# Minibinder mutations against a DUF3846 domain-containing protein

The binder covers a largely nonpolar patch of strands and neighboring loops on a DUF3846 domain-containing protein from Lachnospiraceae. The patch offers aromatic and aliphatic side chains for packing, along with backbone groups available for hydrogen bonds. All structures here are models, and every effect on binding is a computational judgment of the modelled interface, with nothing measured.

Target sequence: MKQEKIQAYLLRVNKLSGVVYKGYLAEVDNILEAEQRYVNYDEPHGLIAVVSITDKIDVICNDEGKLKNFPMNRFFVDDDGGVWDLLVGNAMCVRHNKDGEFTSILPEDIPVIEKHLVPIYPQGLIDYDESEERL

Starting binder sequence: MFSFNAKSRDDIFEMLLYGLQEQLEFILEMQGASEEEIKEKTEFLTDKYRELKDKYDKGEITDLEAAQALAEAKPELLQ

Here is the predicted structure of the unmutated complex.
């Protein structure tokens, strides 16, 4: 089997409305397909960036999102509370192992992710309703 | 302290301002706003950015507080 299913922490923003959703765990069957369908909004062969927020946790996002005017999602925040980058578009948070393979986010990772990826608006996040969008 | 480098486009707070202004302009154009109204509201965001950056530079607020306060100004301008 080429790839096991993994649990990713999804940071979704609607491309058209700019609505920023509360993060949530989802099972990802094929991370390469999710990169194109979810991170790149169904544009095939879109460029992907992998940005580390801790030694174990990576953020998969679009490498050209700022040039493509993807909607603003989160601020990247360091351990001292400093903002160091702006996340645009959909993102998947994952772990990786020593072999560089992506692995599942654990429930204890969620507070760490939320500390390092702070919504651009201090309130107003809503739960994602899967009936509105497909992953 | 988070440090902005000398390249103008690497400034995260400045990038936030430009992103907010671009989205504001787009929405106002779709609503039929005049060029004068668009200019006034985008200049308001610029003024807010300067105010918040000054408070941040003085240590009165954090950079996250400044960034979120700037972002909230956009929906206020759309009512």
């Amino acid at each position: 089997m080429k790839q096991e299913k993994i649990q990713a922490y999804l940071l979704r923003v609607n491309k058209l409305s700019g609505v920023v959703y509360k993060g949530y765990l989802a099972e990802v069957d094929n991370i390469l397909e999710a990169e194109q369908r979810y991170v790149n909004y169904d544009e095939p062969h879109g460029l992907i960036a992998v940005v580390s927020i801790t030694d174990k946790i990576d953020v998969i996002c679009n490498d050209e999102g700022k040039l493509k005017n993807f909607p603003m999602n989160r601020f990247f925040v360091d351990d001292d509370g400093g903002v160091w980058d702006l996340l645009v578009g959909n993102a998947m948070c994952v772990r990786h192992n020593k072999d560089g393979e992506f692995t599942s986010i654990l429930p204890e990772d969620i507070p760490v992710i939320e500390k390092h990826l702070v919504p651009i608006y201090p309130q107003g996040l809503i739960d994602y309703d899967e009936s509105e969008e497909r992953l | 302290m988070f440090s902005f480098n000398a390249k103008s486009r690497d400034d995260i707070f400045e990038m936030l301002l430009y992103g907010l202004q671009e989205q504001l302009e787009f929405i106002l154009e779709m609503q039929g706003a005049s060029e004068e109204e668009i200019k006034e509201k985008t200049e308001f965001l610029t003024d807010k950015y300067r105010e918040l950056k000054d408070k941040y530079d003085k240590g009165e607020i954090t950079d996250l507080e400044a960034a979120q306060a700037l972002a909230e100004a956009k929906p206020e301008l759309l009512q």

The 79-residue binder meets the target with helices 1 and 3. Helix 1 lies against target K66, M72, F75 and the stretch from V83 to D85. Helix 3 shares F75 and V83 and extends to target V118 and the loop ending at P122. Each design adds one mutation to the current lead, the best design so far, and is compared with it.

1. A71S adds a hydroxyl to a helix 3 alanine that rests against target Y121. The result is a predicted gain, and this design becomes the current lead. The serine keeps the Y121 contact and forms a hydrogen bond to the backbone of target I120. It probably helps by supplying a polar partner for the loop while adding very little volume.

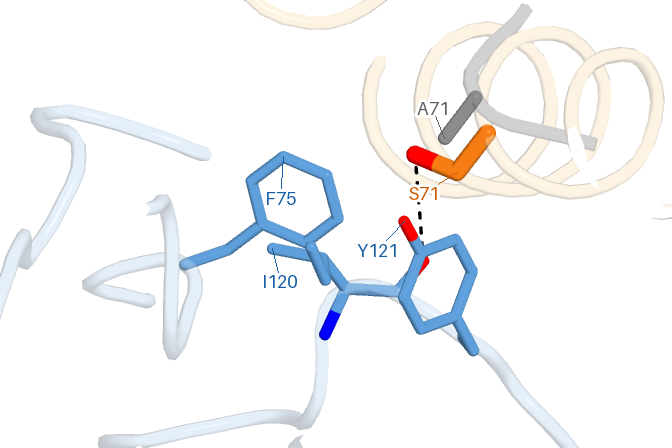
A71S beside target F75, I120 and Y121, with the old side chain in gray, the new one in orange and target residues in blue. In every panel, a dashed line is a polar contact in that particular model; some don't hold up in repeat predictions, and the text doesn't count them.

2. K74L replaces a helix 3 lysine that lies along target Y121 and hydrogen bonds to it. Predicted affinity decreases, so K74 stays. Leucine still touches the tyrosine but has no polar group, which suggests that nonpolar contact alone does not make up for the lost bond.

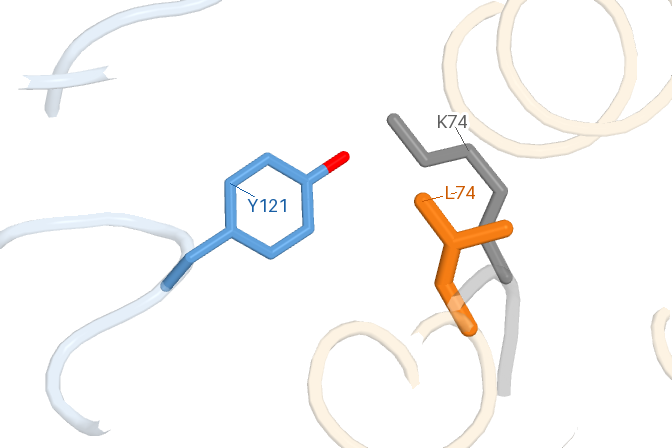
K74L next to target Y121.

3. E72I changes a helix 3 glutamate that sits against target P122. The calculation disfavors it, and the current lead is unchanged. Isoleucine leaves P122 and only grazes target Y121. Although more hydrophobic, this shorter, branched side chain seems unable to reach the proline as glutamate does.

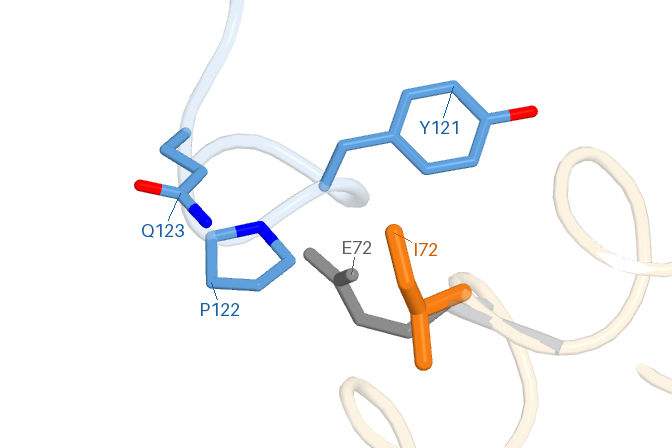
E72I with target Y121, P122 and Q123.

4. A67M lengthens a helix 3 alanine in contact with target F75. This design is predicted to bind more tightly and takes over as the current lead, with S71 retained. Methionine touches both F75 and target V83. Its flexible, nonpolar chain likely fills space between them that alanine leaves empty.

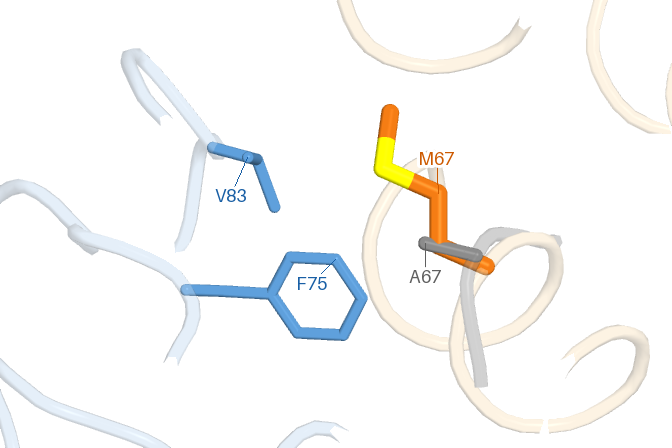
A67M with target F75 and V83.

5. S71L puts leucine in place of the binder serine, which bonds to the target I120 backbone and touches I120 and Y121. The predicted loss is large, and S71 is kept. Leucine contacts target F75 and I120 but cannot form the hydrogen bond, and the binder shifts on the target. Binder Q68 loses contact with F75, and binder K74 loses its bond to Y121. The side chain appears too big to fit without displacing its neighbors.

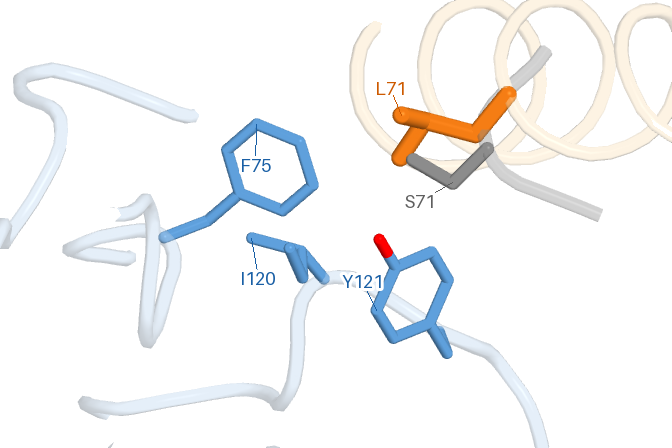
S71L among target F75, I120 and Y121.

6. S71I swaps the same serine, with its bond to target I120 and its contact with Y121, for a side chain that branches close to the backbone. Predicted affinity falls sharply, leaving the current lead in place. Isoleucine touches target F75, I120 and Y121, but the hydrogen bond is gone. Binder L64 also loses target V118, and binder Q68 loses both F75 and its bond to the target P119 backbone. Extra packing at this one spot apparently comes at the expense of the fit along helix 3.

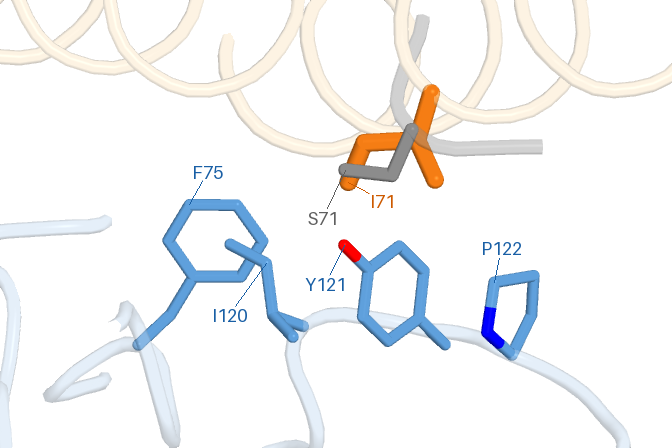
S71I among target F75, I120, Y121 and P122.

7. Q68Y replaces a helix 3 glutamine that touches target F75 and P122 and hydrogen bonds to the backbone of P119. The design is predicted to bind much more weakly and is dropped. Tyrosine keeps both packing partners and adds target V118, but makes no bond to P119. That bond is probably worth more than the added contact, and the rigid ring may also be hard to accommodate.

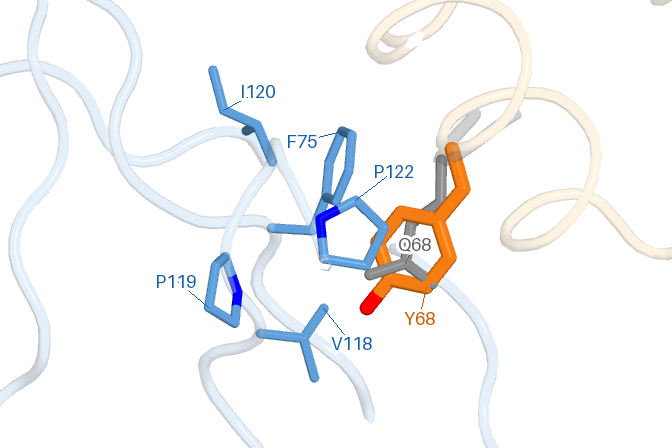
Q68Y with target F75, V118, P119, I120 and P122.

8. L16F enlarges a helix 1 leucine that lies against target M72 and F75. This is a predicted loss, so L16 remains. Phenylalanine keeps those contacts and reaches target I120, while binder Q68 no longer touches F75. The ring may crowd the area around F75 that both helices share.

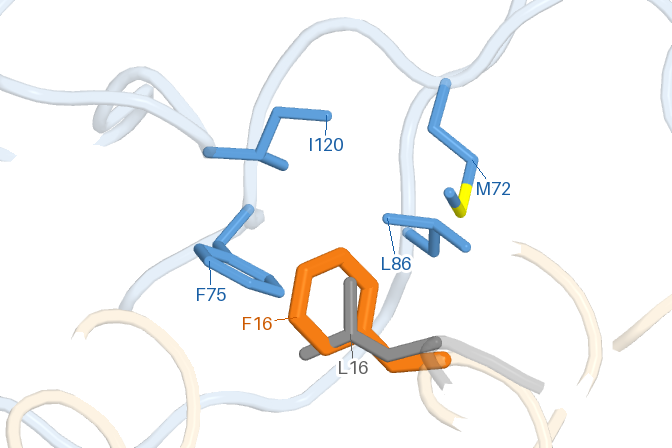
L16F with target M72, F75, L86 and I120.

9. S8R alters a helix 1 serine that has no consistent contact with the target. The calculation favors it, and the current lead now carries R8, M67 and S71. Arginine forms a salt bridge with target D85 and a hydrogen bond to the backbone of W84. Farther along the helix, binder Q23 gains a bond to the target S17 backbone. The longer side chain plausibly extends the interface to a strand that serine cannot reach, though the contacts do not say which interaction matters.

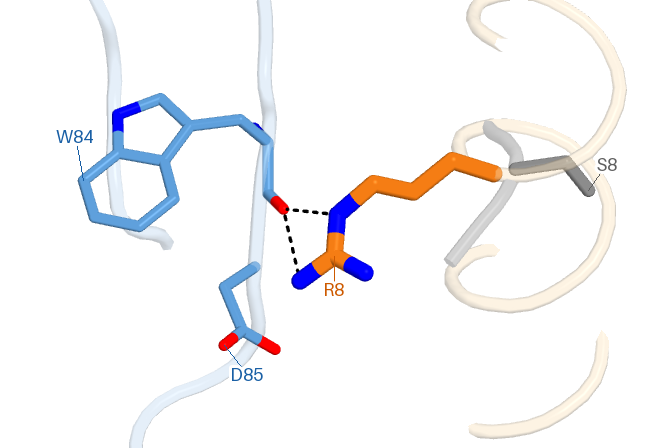
S8R beside target W84 and D85.

10. S71T adds a methyl group to the binder serine that bonds to the target I120 backbone and touches Y121. Predicted affinity decreases, and serine stays. Threonine preserves the bond and packs against both I120 and Y121. However, binder L64 loses target V118, binder Q68 loses target F75, and binder Q23 trades its bond to target S17 for one to Y121. Since the I120 bond survives, the likely problem is size, with even a methyl group disturbing the fit.

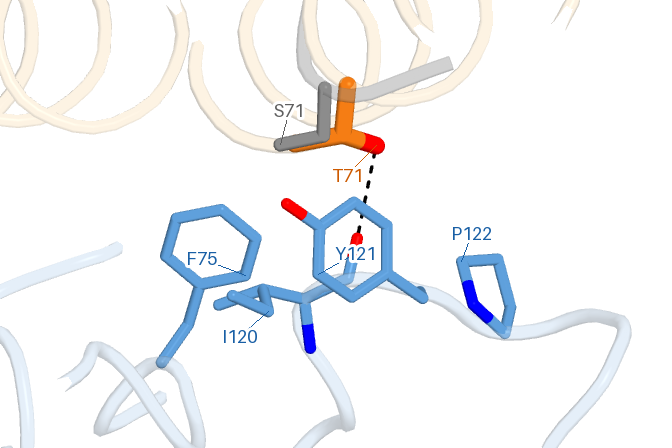
S71T with target F75, I120, Y121 and P122.

11. D63N removes the charge from a helix 3 aspartate that touches target V83 and hydrogen bonds to its backbone. The design is predicted to bind more weakly and is not carried forward. Asparagine loses the bond and hardly contacts V83. A carboxylate is a stronger acceptor for a backbone NH than an amide is, which may explain why such a similar shape does not substitute.

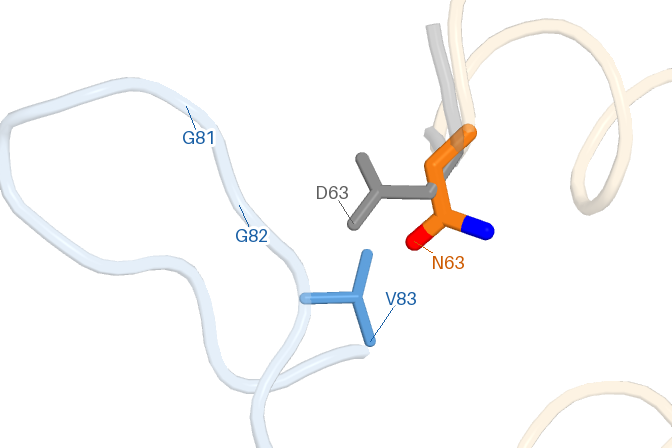
D63N beside target G81, G82 and V83.

12. Y56L changes a helix 2 tyrosine that makes no lasting target contact. Predicted affinity is essentially unchanged, and the current lead keeps Y56. Leucine is likewise clear of the target, consistent with a position outside the interface. Binder R8 picks up packing against target W84, without an evident effect on the outcome.

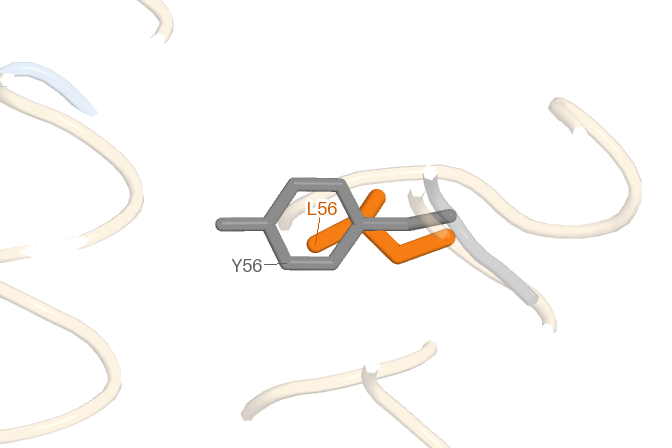
Y56L, with no target residue near enough to be drawn.

13. S71Q substitutes a longer polar side chain for the binder serine that bonds to target I120 and rests on Y121. It is strongly disfavored by the calculation, and S71 is retained. Glutamine touches target I120 and P122 without forming the backbone bond. Binder Q68 loses F75 and its bond to P119, and binder Q23 loses its bond to S17. New contacts, from binder I12 to target L86 and binder P75 to target Q123, do not compensate. Polarity alone seems insufficient here, because the polar group must sit on a very short side chain.

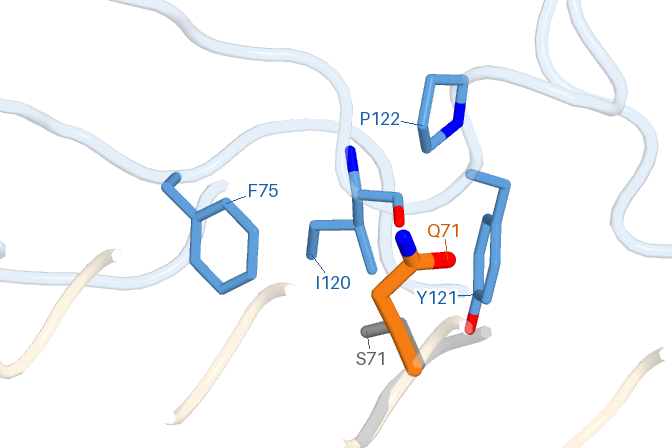
S71Q with target F75, I120, Y121 and P122.

14. L20V shortens a helix 1 leucine that packs against target M72. The outcome is a predicted loss, so L20 stays. Valine makes only marginal contact with M72, suggesting that leucine's extra length is needed to cover it.

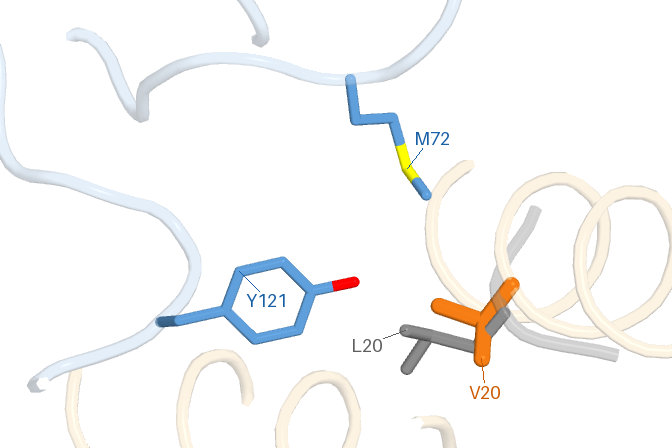
L20V near target M72 and Y121.

15. L20K places a positive charge at the same binder position, where leucine meets target M72. The design is predicted to bind far more weakly and is set aside. Lysine only brushes target M72 and Y121, and binder K74 loses its bond to Y121, although binder I12 gains contact with target L86 and binder S71 with target I120. Like valine, lysine gives up the M72 packing. The larger penalty may come from putting a charge against a nonpolar surface.

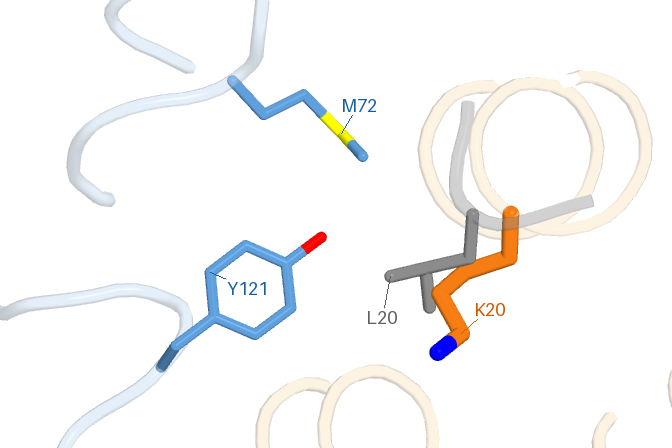
L20K near target M72 and Y121.

16. R8I replaces the binder arginine that bonds to the target W84 backbone and pairs with D85. The calculation finds little difference, and R8 is kept. Isoleucine makes neither polar interaction and only skims W84. The salt bridge therefore seems dispensable, and the contacts do not explain why isoleucine matches arginine when serine does not.

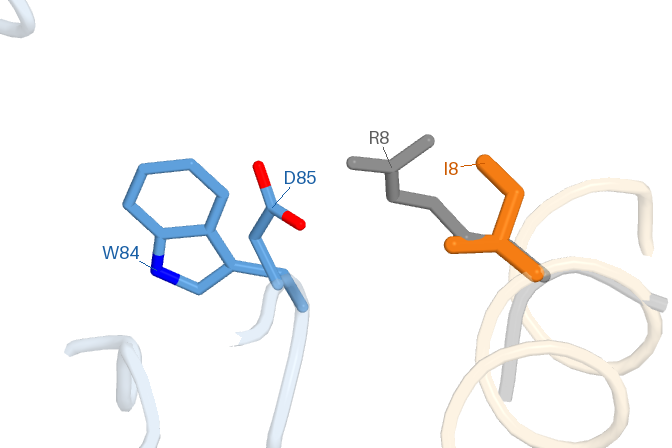
R8I beside target W84 and D85.

The best design overall is design 9, which combines S8R, A67M and A71S. It is predicted to bind much more tightly than the starting binder, and its interface is modelled with confidence.

Final binder sequence: MFSFNAKRRDDIFEMLLYGLQEQLEFILEMQGASEEEIKEKTEFLTDKYRELKDKYDKGEITDLEAMQALSEAKPELLQ

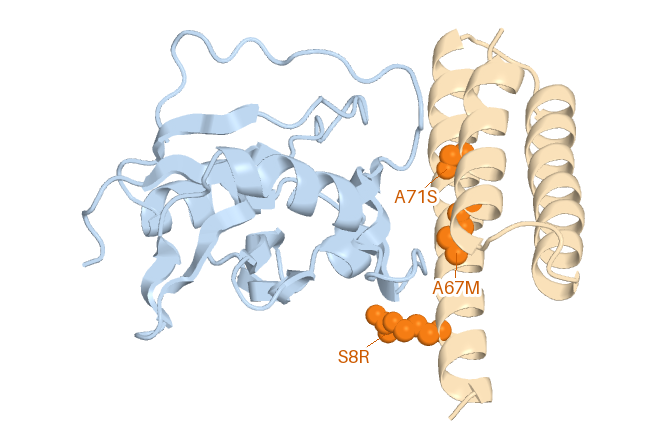
The final complex, with the target in pale blue, the binder in pale orange and the side chains that differ from the start as orange spheres.

The predictions favor a binder that covers target M72, F75 and V83 with well-fitted nonpolar side chains: leucine at binder positions 16 and 20, and methionine at 67. Binder I12, M15 and L64 also pack in the interface, and E22 and Q23 bond to target N69 and S17, but none of these is tested by mutation.

Around that core, the calculations favor precisely placed polar groups on helix 3. Binder D63, Q68 and S71 bond to the target backbone at V83, P119 and I120, while binder K74 bonds to Y121 and binder E72 reaches P122. Position 71 appears to need both a hydroxyl and minimal bulk. Position 8 is more permissive, with arginine favored over serine and isoleucine doing about as well as arginine.

The changes to avoid, by these predictions, are anything larger than serine at binder position 71, aromatic rings at 16 or 68, a shorter or positively charged side chain at 20, and substitutions that give up the hydrogen bonds at 63, 68 or 74 or the proline contact at 72.